The target is a ferritin/DPS domain-containing protein from Flavobacterium.

Target sequence: MAVNETRFGLSKKEITSSTDNLTIILGSEMVFYVKMRNYHWNISGNSFIELHRLIEEQYKKVEFLIDEIAERISKLGGKAIGSMQEFLKNSVLEEAKTTTVGQKEMLEDLWNDHNTMAKKLREFIETIDEETSDLVTVDFLTSVLESHESMGWMLKKYLS

Starting minibinder sequence: GLSPKTANVVRKLKKYAKTLGTVDSFVAEQRAAGPESDSQPMRILRFRARKLGITVDELLDLLQ

Folding the sequences together gives this model.
Amino acid sequence: MAVNETRFGLSKKEITSSTDNLTIILGSEMVFYVKMRNYHWNISGNSFIELHRLIEEQYKKVEFLIDEIAERISKLGGKAIGSMQEFLKNSVLEEAKTTTVGQKEMLEDLWNDHNTMAKKLREFIETIDEETSDLVTVDFLTSVLESHESMGWMLKKYLS
Amino acid sequence: GLSPKTANVVRKLKKYAKTLGTVDSFVAEQRAAGPESDSQPMRILRFRARKLGITVDELLDLLQ
Repeated sequence: MAVNETRFGLSKKEITSSTDNLTIILGSEMVFYVKMRNYHWNISGNSFIELHRLIEEQYKKVEFLIDEIAERISKLGGKAIGSMQEFLKNSVLEEAKTTTVGQKEMLEDLWNDHNTMAKKLREFIETIDEETSDLVTVDFLTSVLESHESMGWMLKKYLS
Repeated sequence: GLSPKTANVVRKLKKYAKTLGTVDSFVAEQRAAGPESDSQPMRILRFRARKLGITVDELLDLLQ
């Protein structure tokens, strides 16, 4: 990601640090979004109606976060990645398997991904906070972290 | 003097405040909004105050 000037009181190095971390989150959220769409289409079994709707609610929230992450990158002077290959290359999450899995396995996968996202968000928040003055990005990522914790908690209730 | 950690937070907050106007106007606006406001500046202040173990008002005092 090329950043060719300072912006908003941030140095070129600080902007690069923020946009590199945001890019990993963007790719990861896009992979997660597609996985949630897959499971929304294919989930079956007990509690189907509520799980079908719960997963839809979650991917709609992730869709909103994706747009905000991409726009934050753009506001900082970066270029948001926008191809499936780029999303996968930058993601810390794995795609859903092509083979249909059972309901419990789907929910476990989503729960684990929320945990992975929360862990990475905490790491990136700490990194950006230690390395830069980009308090706006730290605040934004803190809200993204809270969203994943809330969504993960909701799914965990079906797995206990 | 301020601890190195607190001094660094104050420096970052002053830099942020200057992107919005002046440090003095920022402090005045945030005191008027109050510590329970859901605005981004206040969320930033609450996060930093919590991390430092002080109140938002105490943090604002350090900016002046």

Every structure and binding effect here is computed, and would need an experiment to confirm it.

## Round 1: A loop serine

In the Ser39Glu variant, predicted recognition of the target is about equal to that of the parent, our best design so far. Position 39 sits in a binder loop, where neither serine nor glutamate makes a lasting contact with the target. We keep the starting design.

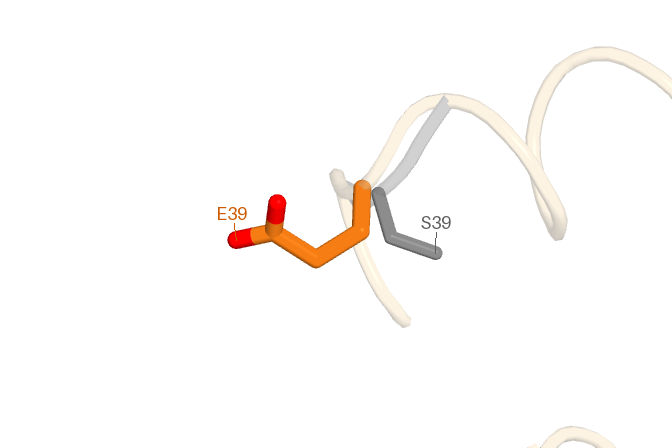
Ser39Glu, with the old side chain gray and the new one orange; target residues, otherwise blue, are too distant to appear. In every panel, a dashed line is a polar contact in that particular model; a bond that most other predictions lack is treated as absent in the text.

## Round 2: Both contact helices

Between the parent and the Arg11Glu/Ile44Val/Phe47Met variant, the better predicted binder is the parent. Its Arg11, on helix 1, only grazes target Ser133. On helix 3, Ile44 rests against target Leu135, Val136 and Asp139, and Phe47 against Val138. The variant cannot be placed reliably. Reduced hydrophobic packing may be responsible, but we cannot separate the mutations.

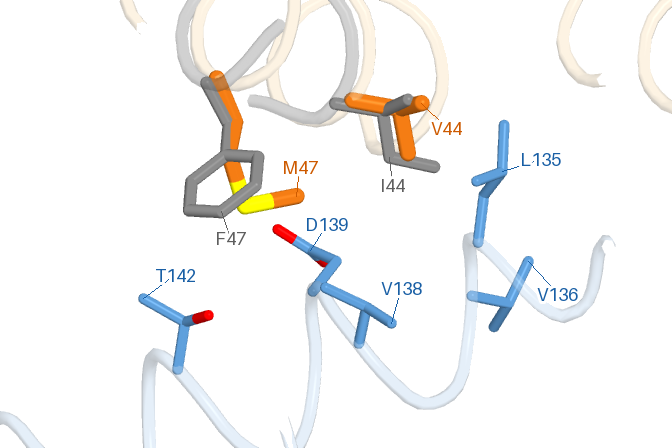
Ile44Val and Phe47Met beside target Leu135, Val136, Val138 and Asp139.

## Round 3: Three basic residues

Given Arg11Asp, Lys12Gln and Arg43Val, we expect the variant to fall short of the parent in binding. The parent's Lys12, on helix 1, forms a salt bridge with target Asp129, as Arg43, on helix 3, does with Asp139. The variant's position is uncertain, but removing positive charge plausibly suits this acidic surface poorly.

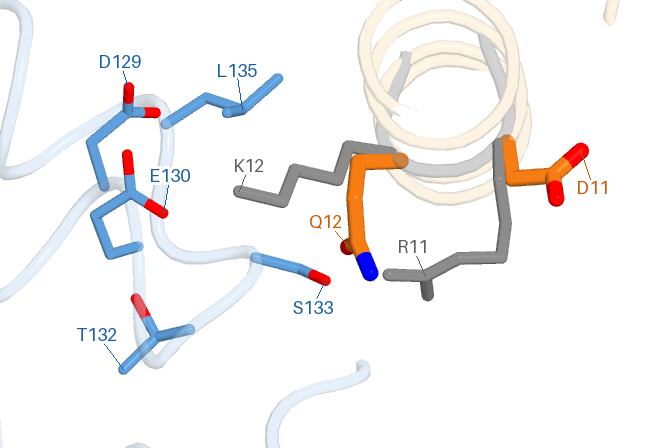
Lys12Gln and Arg11Asp, overlaid on the parent's pose, near target Asp129, Glu130, Thr132 and Ser133.

## Round 4: Two tyrosines

With Phe47Tyr and Arg48Tyr, modelled recognition improves over the parent. On helix 3, Tyr47 keeps the contact with target Val138. Tyr48 trades arginine's salt bridge to target Asp129 for a hydrogen bond, and lies against both Asp129 and Leu135. The contacts change more at 48, though neither mutation is tested alone. Both go forward.

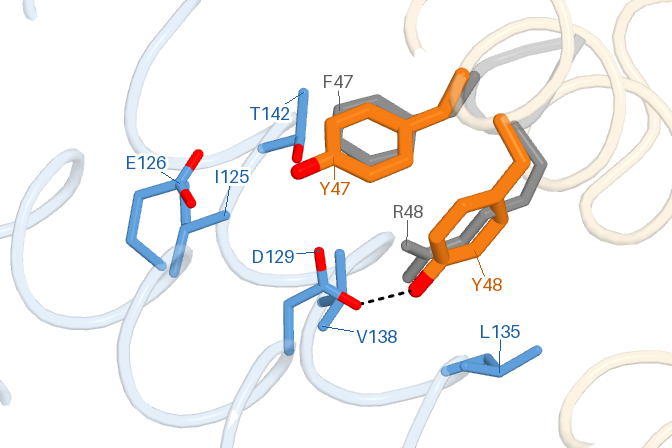
Arg48Tyr and Phe47Tyr facing target Ile125, Asp129, Leu135 and Val138.

## Round 5: A hydroxyl on helix 1

Of the parent and the Tyr16Phe variant, neither is clearly the better predicted binder. Either ring sits against target Leu135 and Val136, suggesting that the hydroxyl adds little at this nonpolar patch. Tyr16 stays.

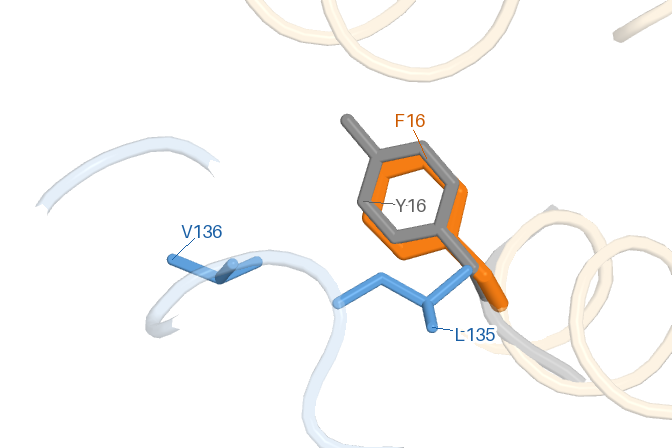
Tyr16Phe next to target Leu135 and Val136.

## Round 6: The charge at 43

Given Arg43Glu, the variant is expected to bind less well than the parent. Arg43 lies against target Asp139 and pairs with its charge. We get no dependable arrangement for the variant, but glutamate cannot make that salt bridge and would probably repel the aspartate. We keep arginine.

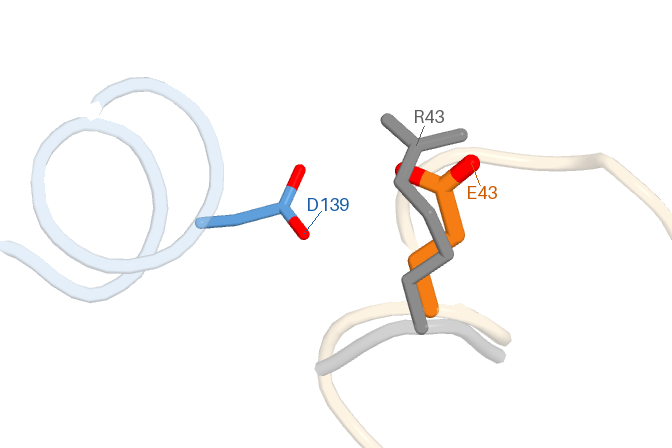
Arg43Glu opposite target Asp139.

## Round 7: Positions 19 and 47

In the Thr19Ile/Tyr47Phe variant, computed recognition roughly matches the parent's. On helix 1, Thr19 skims target Phe8, and isoleucine only skims Phe8 and Gly9. Phe47 reaches target Ile125 as well as Val138, while binder Tyr16 loses its contact with Val136. These shifts may offset each other, and the parent stands.

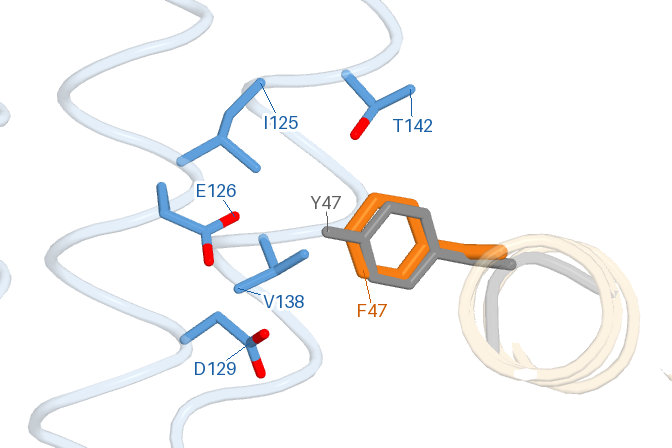
Tyr47Phe among target Ile125, Glu126, Asp129, Val138 and Thr142.

## Round 8: Conservative swaps

Comparing the parent with the Lys12Arg/Leu13Met/Tyr47Phe variant, the better predicted binder is the parent, by far. Besides its salt bridge, Lys12 hydrogen-bonds to the target backbone at Asp129 and Thr132. Its helix 1 neighbor Leu13 meets target Leu135, and Tyr47 meets Val138. The variant has no reliable placement. Since Tyr47Phe was just tolerated, suspicion falls on helix 1, where arginine's broader tip may not fit lysine's site.

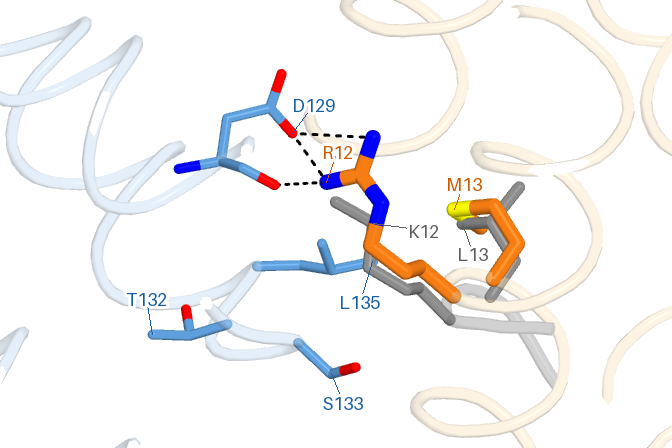
Lys12Arg and Leu13Met near target Asp129, Thr132, Ser133 and Leu135.

## Round 9: Shorter side chains

Given Lys15Ala, Arg43Thr and Tyr48Leu, expected binding falls far short of the parent's. Lys15, on helix 1, forms a salt bridge with target Glu14 and hydrogen bonds with Ser133 and the Gly9 backbone. The new side chains cannot reproduce these, the Arg43 salt bridge, or the Tyr48 hydrogen bond. Those combined losses may explain why no convincing complex emerges.

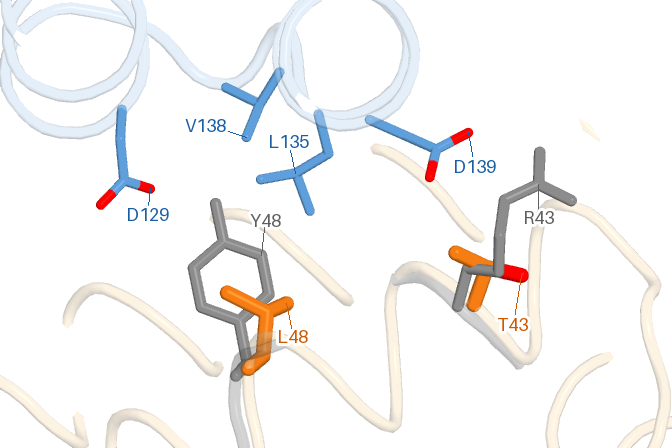
Tyr48Leu and Arg43Thr with target Asp129, Leu135, Val138 and Asp139.

## Round 10: Positions 13, 19 and 43

In the Leu13Met/Thr19Gly/Arg43Lys variant, predicted recognition is poorer than in the parent. Lys43 preserves the packing and salt bridge with target Asp139. However, Met13 only brushes target Leu135, and Gly19 loses the faint contact with Phe8. Glycine may also loosen helix 1, but we cannot blame any single mutation.

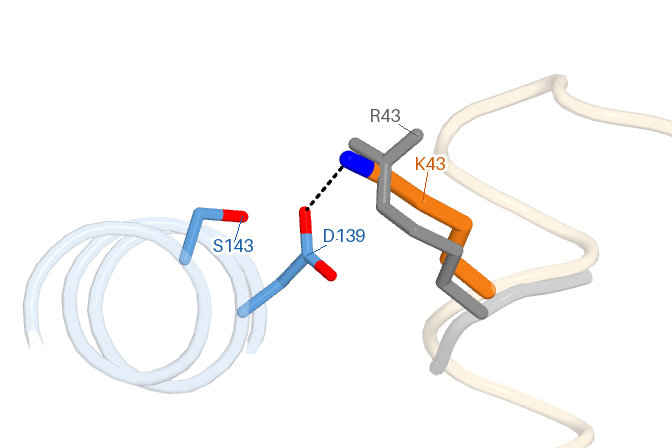
Arg43Lys beside target Asp139 and Ser143.

## Round 11: Positions 13, 39 and 47

Between the parent and the Leu13Ile/Ser39Glu/Tyr47Phe variant, the better predicted binder is the variant. Phe47 adds target Ile125 to its Val138 contact, Ile13 makes less contact with target Leu135 than leucine does, and Glu39 has no steady partner. The contacts do not fully explain the gain, since Ser39Glu and Tyr47Phe have each appeared in a tied round. All three enter the new parent.

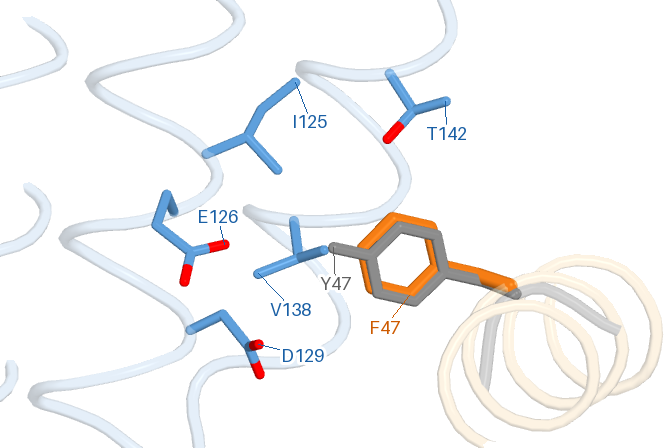
Tyr47Phe with nearby target residues, including Ile125 and Val138.

## Round 12: Two amides and a tyrosine

Given Lys12Gln, Lys15Asn and Phe47Tyr, we expect much weaker binding than the parent's. The variant's placement is unresolved. Amides can donate hydrogen bonds, but cannot replace the lysines' salt bridges to target Asp129 and Glu14. That seems a likelier cause than altering the ring against target Ile125 and Val138, since an earlier parent carried Tyr47.

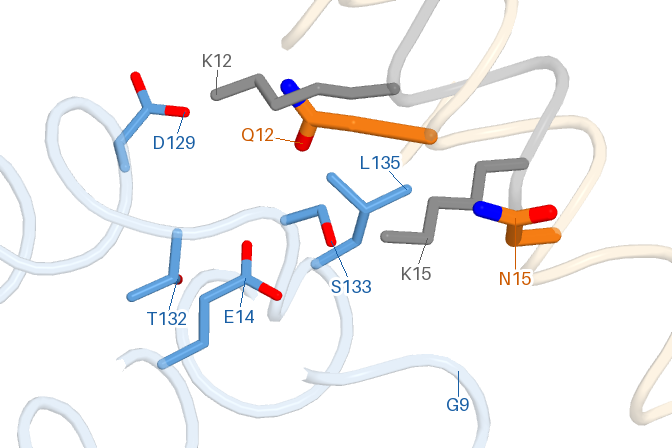
Lys12Gln and Lys15Asn near target Gly9, Glu14, Asp129, Thr132 and Ser133.

## Round 13: Glutamine at 48

In the Tyr48Gln variant, predicted recognition is greatly improved over the parent. Glutamine keeps the hydrogen bond to target Asp129 without the ring's packing against Asp129 and Leu135, and binder Tyr16 also loses its Leu135 contact. Lost contacts hardly explain such a gain; perhaps a slimmer polar side chain makes the bond with less crowding. Gln48 goes forward.

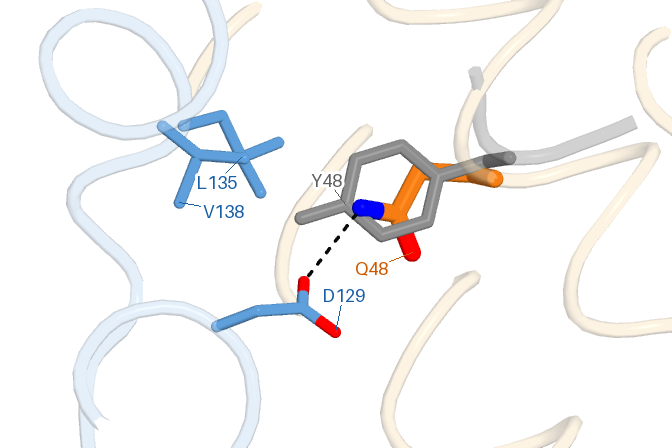
Tyr48Gln beside target Asp129, Leu135 and Val138.

## Round 14: Charges at 15 and 40

Of the parent and the Lys15Glu/Gln40Lys variant, the parent is predicted to bind far better. Glu15 loses lysine's links to target Gly9, Glu14 and Ser133, and may be repelled by Glu14. On helix 3, Gln40 rests on target Val136 and hydrogen-bonds to Asp139, whereas Lys40 scarcely reaches either. Both mutations could contribute.

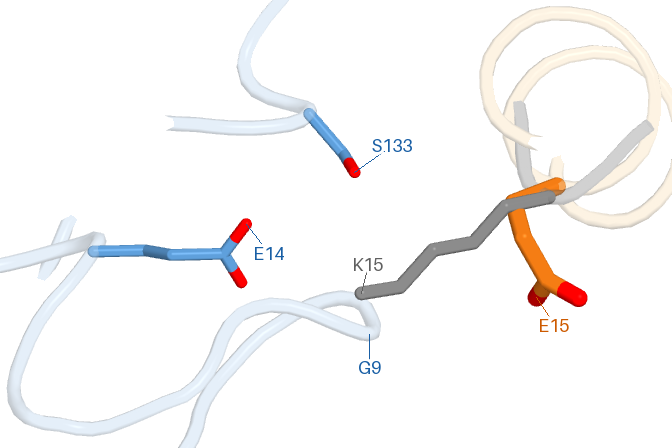
Lys15Glu with target Gly9, Glu14 and Ser133.

## Round 15: Isoleucine at 48

Given Gln48Ile, the variant is expected to fall far below the parent in binding, and it cannot be positioned with confidence. Isoleucine's branched hydrocarbon cannot replace glutamine's hydrogen bond to target Asp129. This single mutation suggests that the aspartate needs a polar partner here, which arginine, tyrosine and glutamine all provide.

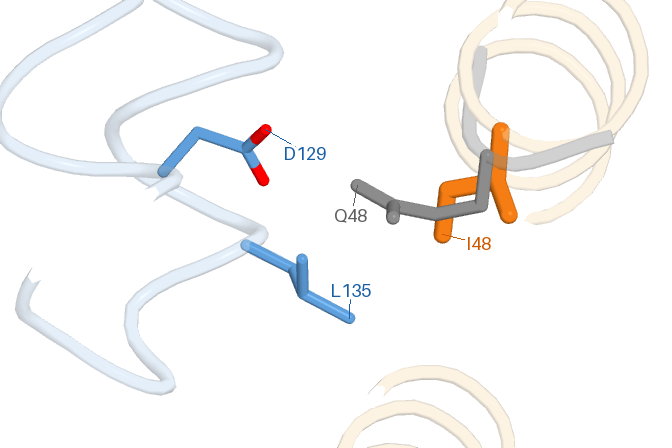
Gln48Ile next to target Asp129 and Leu135.

## Round 16: Glycine at 12

In the Lys12Gly variant, modelled recognition is far poorer than in the parent. The salt bridge to target Asp129 and the backbone hydrogen bonds to Asp129 and Thr132 disappear, and packing against Ser133 and Leu135 fades to a light touch. Binder Lys15 also stops resting on target Gly9, so Lys12 may help seat this stretch of helix. We keep the parent.

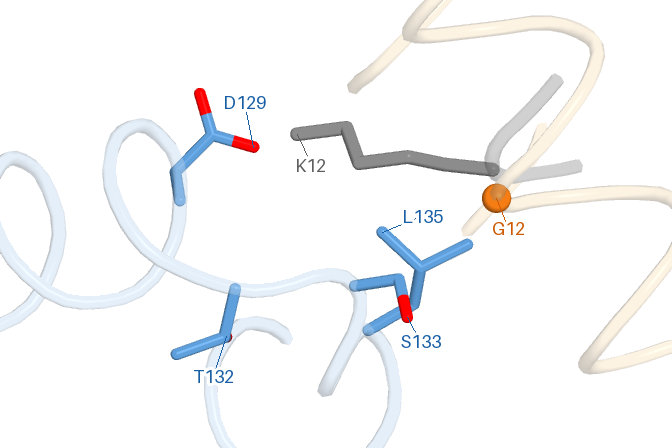
Lys12Gly with target Asp129, Thr132, Ser133 and Leu135.

## What this target asks of a binder

Our best design comes from round 13. It differs from the start by Leu13Ile, Ser39Glu and Arg48Gln, and is predicted to bind far better, with a confidently modelled interface.

Final sequence: GLSPKTANVVRKIKKYAKTLGTVDSFVAEQRAAGPESDEQPMRILRFQARKLGITVDELLDLLQ

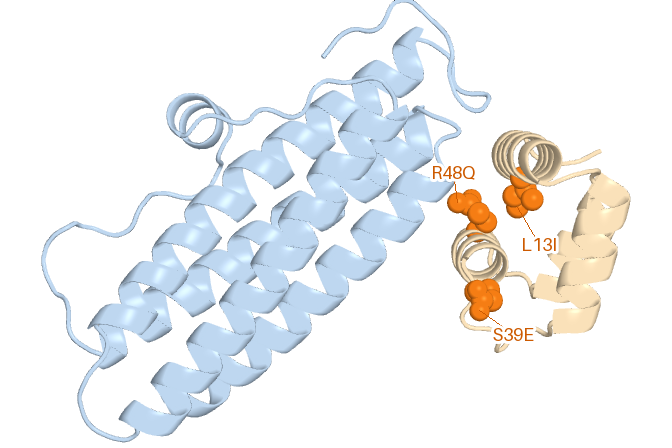
The final complex, with the target pale blue, the binder pale orange and side chains that differ from the start as orange spheres.

The predictions favor a binder that covers the target's hydrophobic patch while pairing with the acids around it. On helix 1, that means lysine at 12 for target Asp129 and the nearby backbone, lysine at 15 for Glu14, Gly9 and Ser133, and either tyrosine or phenylalanine at 16 for Val136.

On helix 3, they favor a positive residue at 43, with arginine best supported, alongside Gln40 to engage target Asp139. Binder Ile44 and Phe47 cover target Leu135, Val136, Ile125 and Val138. At 48, glutamine is the best of the partners tried for target Asp129. Binder Lys51 also forms a salt bridge with that aspartate, though we never vary it.

The predictions argue most directly against glycine at 12, a negative charge at 43 and a purely hydrophobic side chain at 48. Variants that remove or reverse the charge at 15 also fare badly, though always in company with other mutations. Finally, more packing does not guarantee better predicted binding: our largest gain comes from a smaller side chain that keeps its hydrogen bond.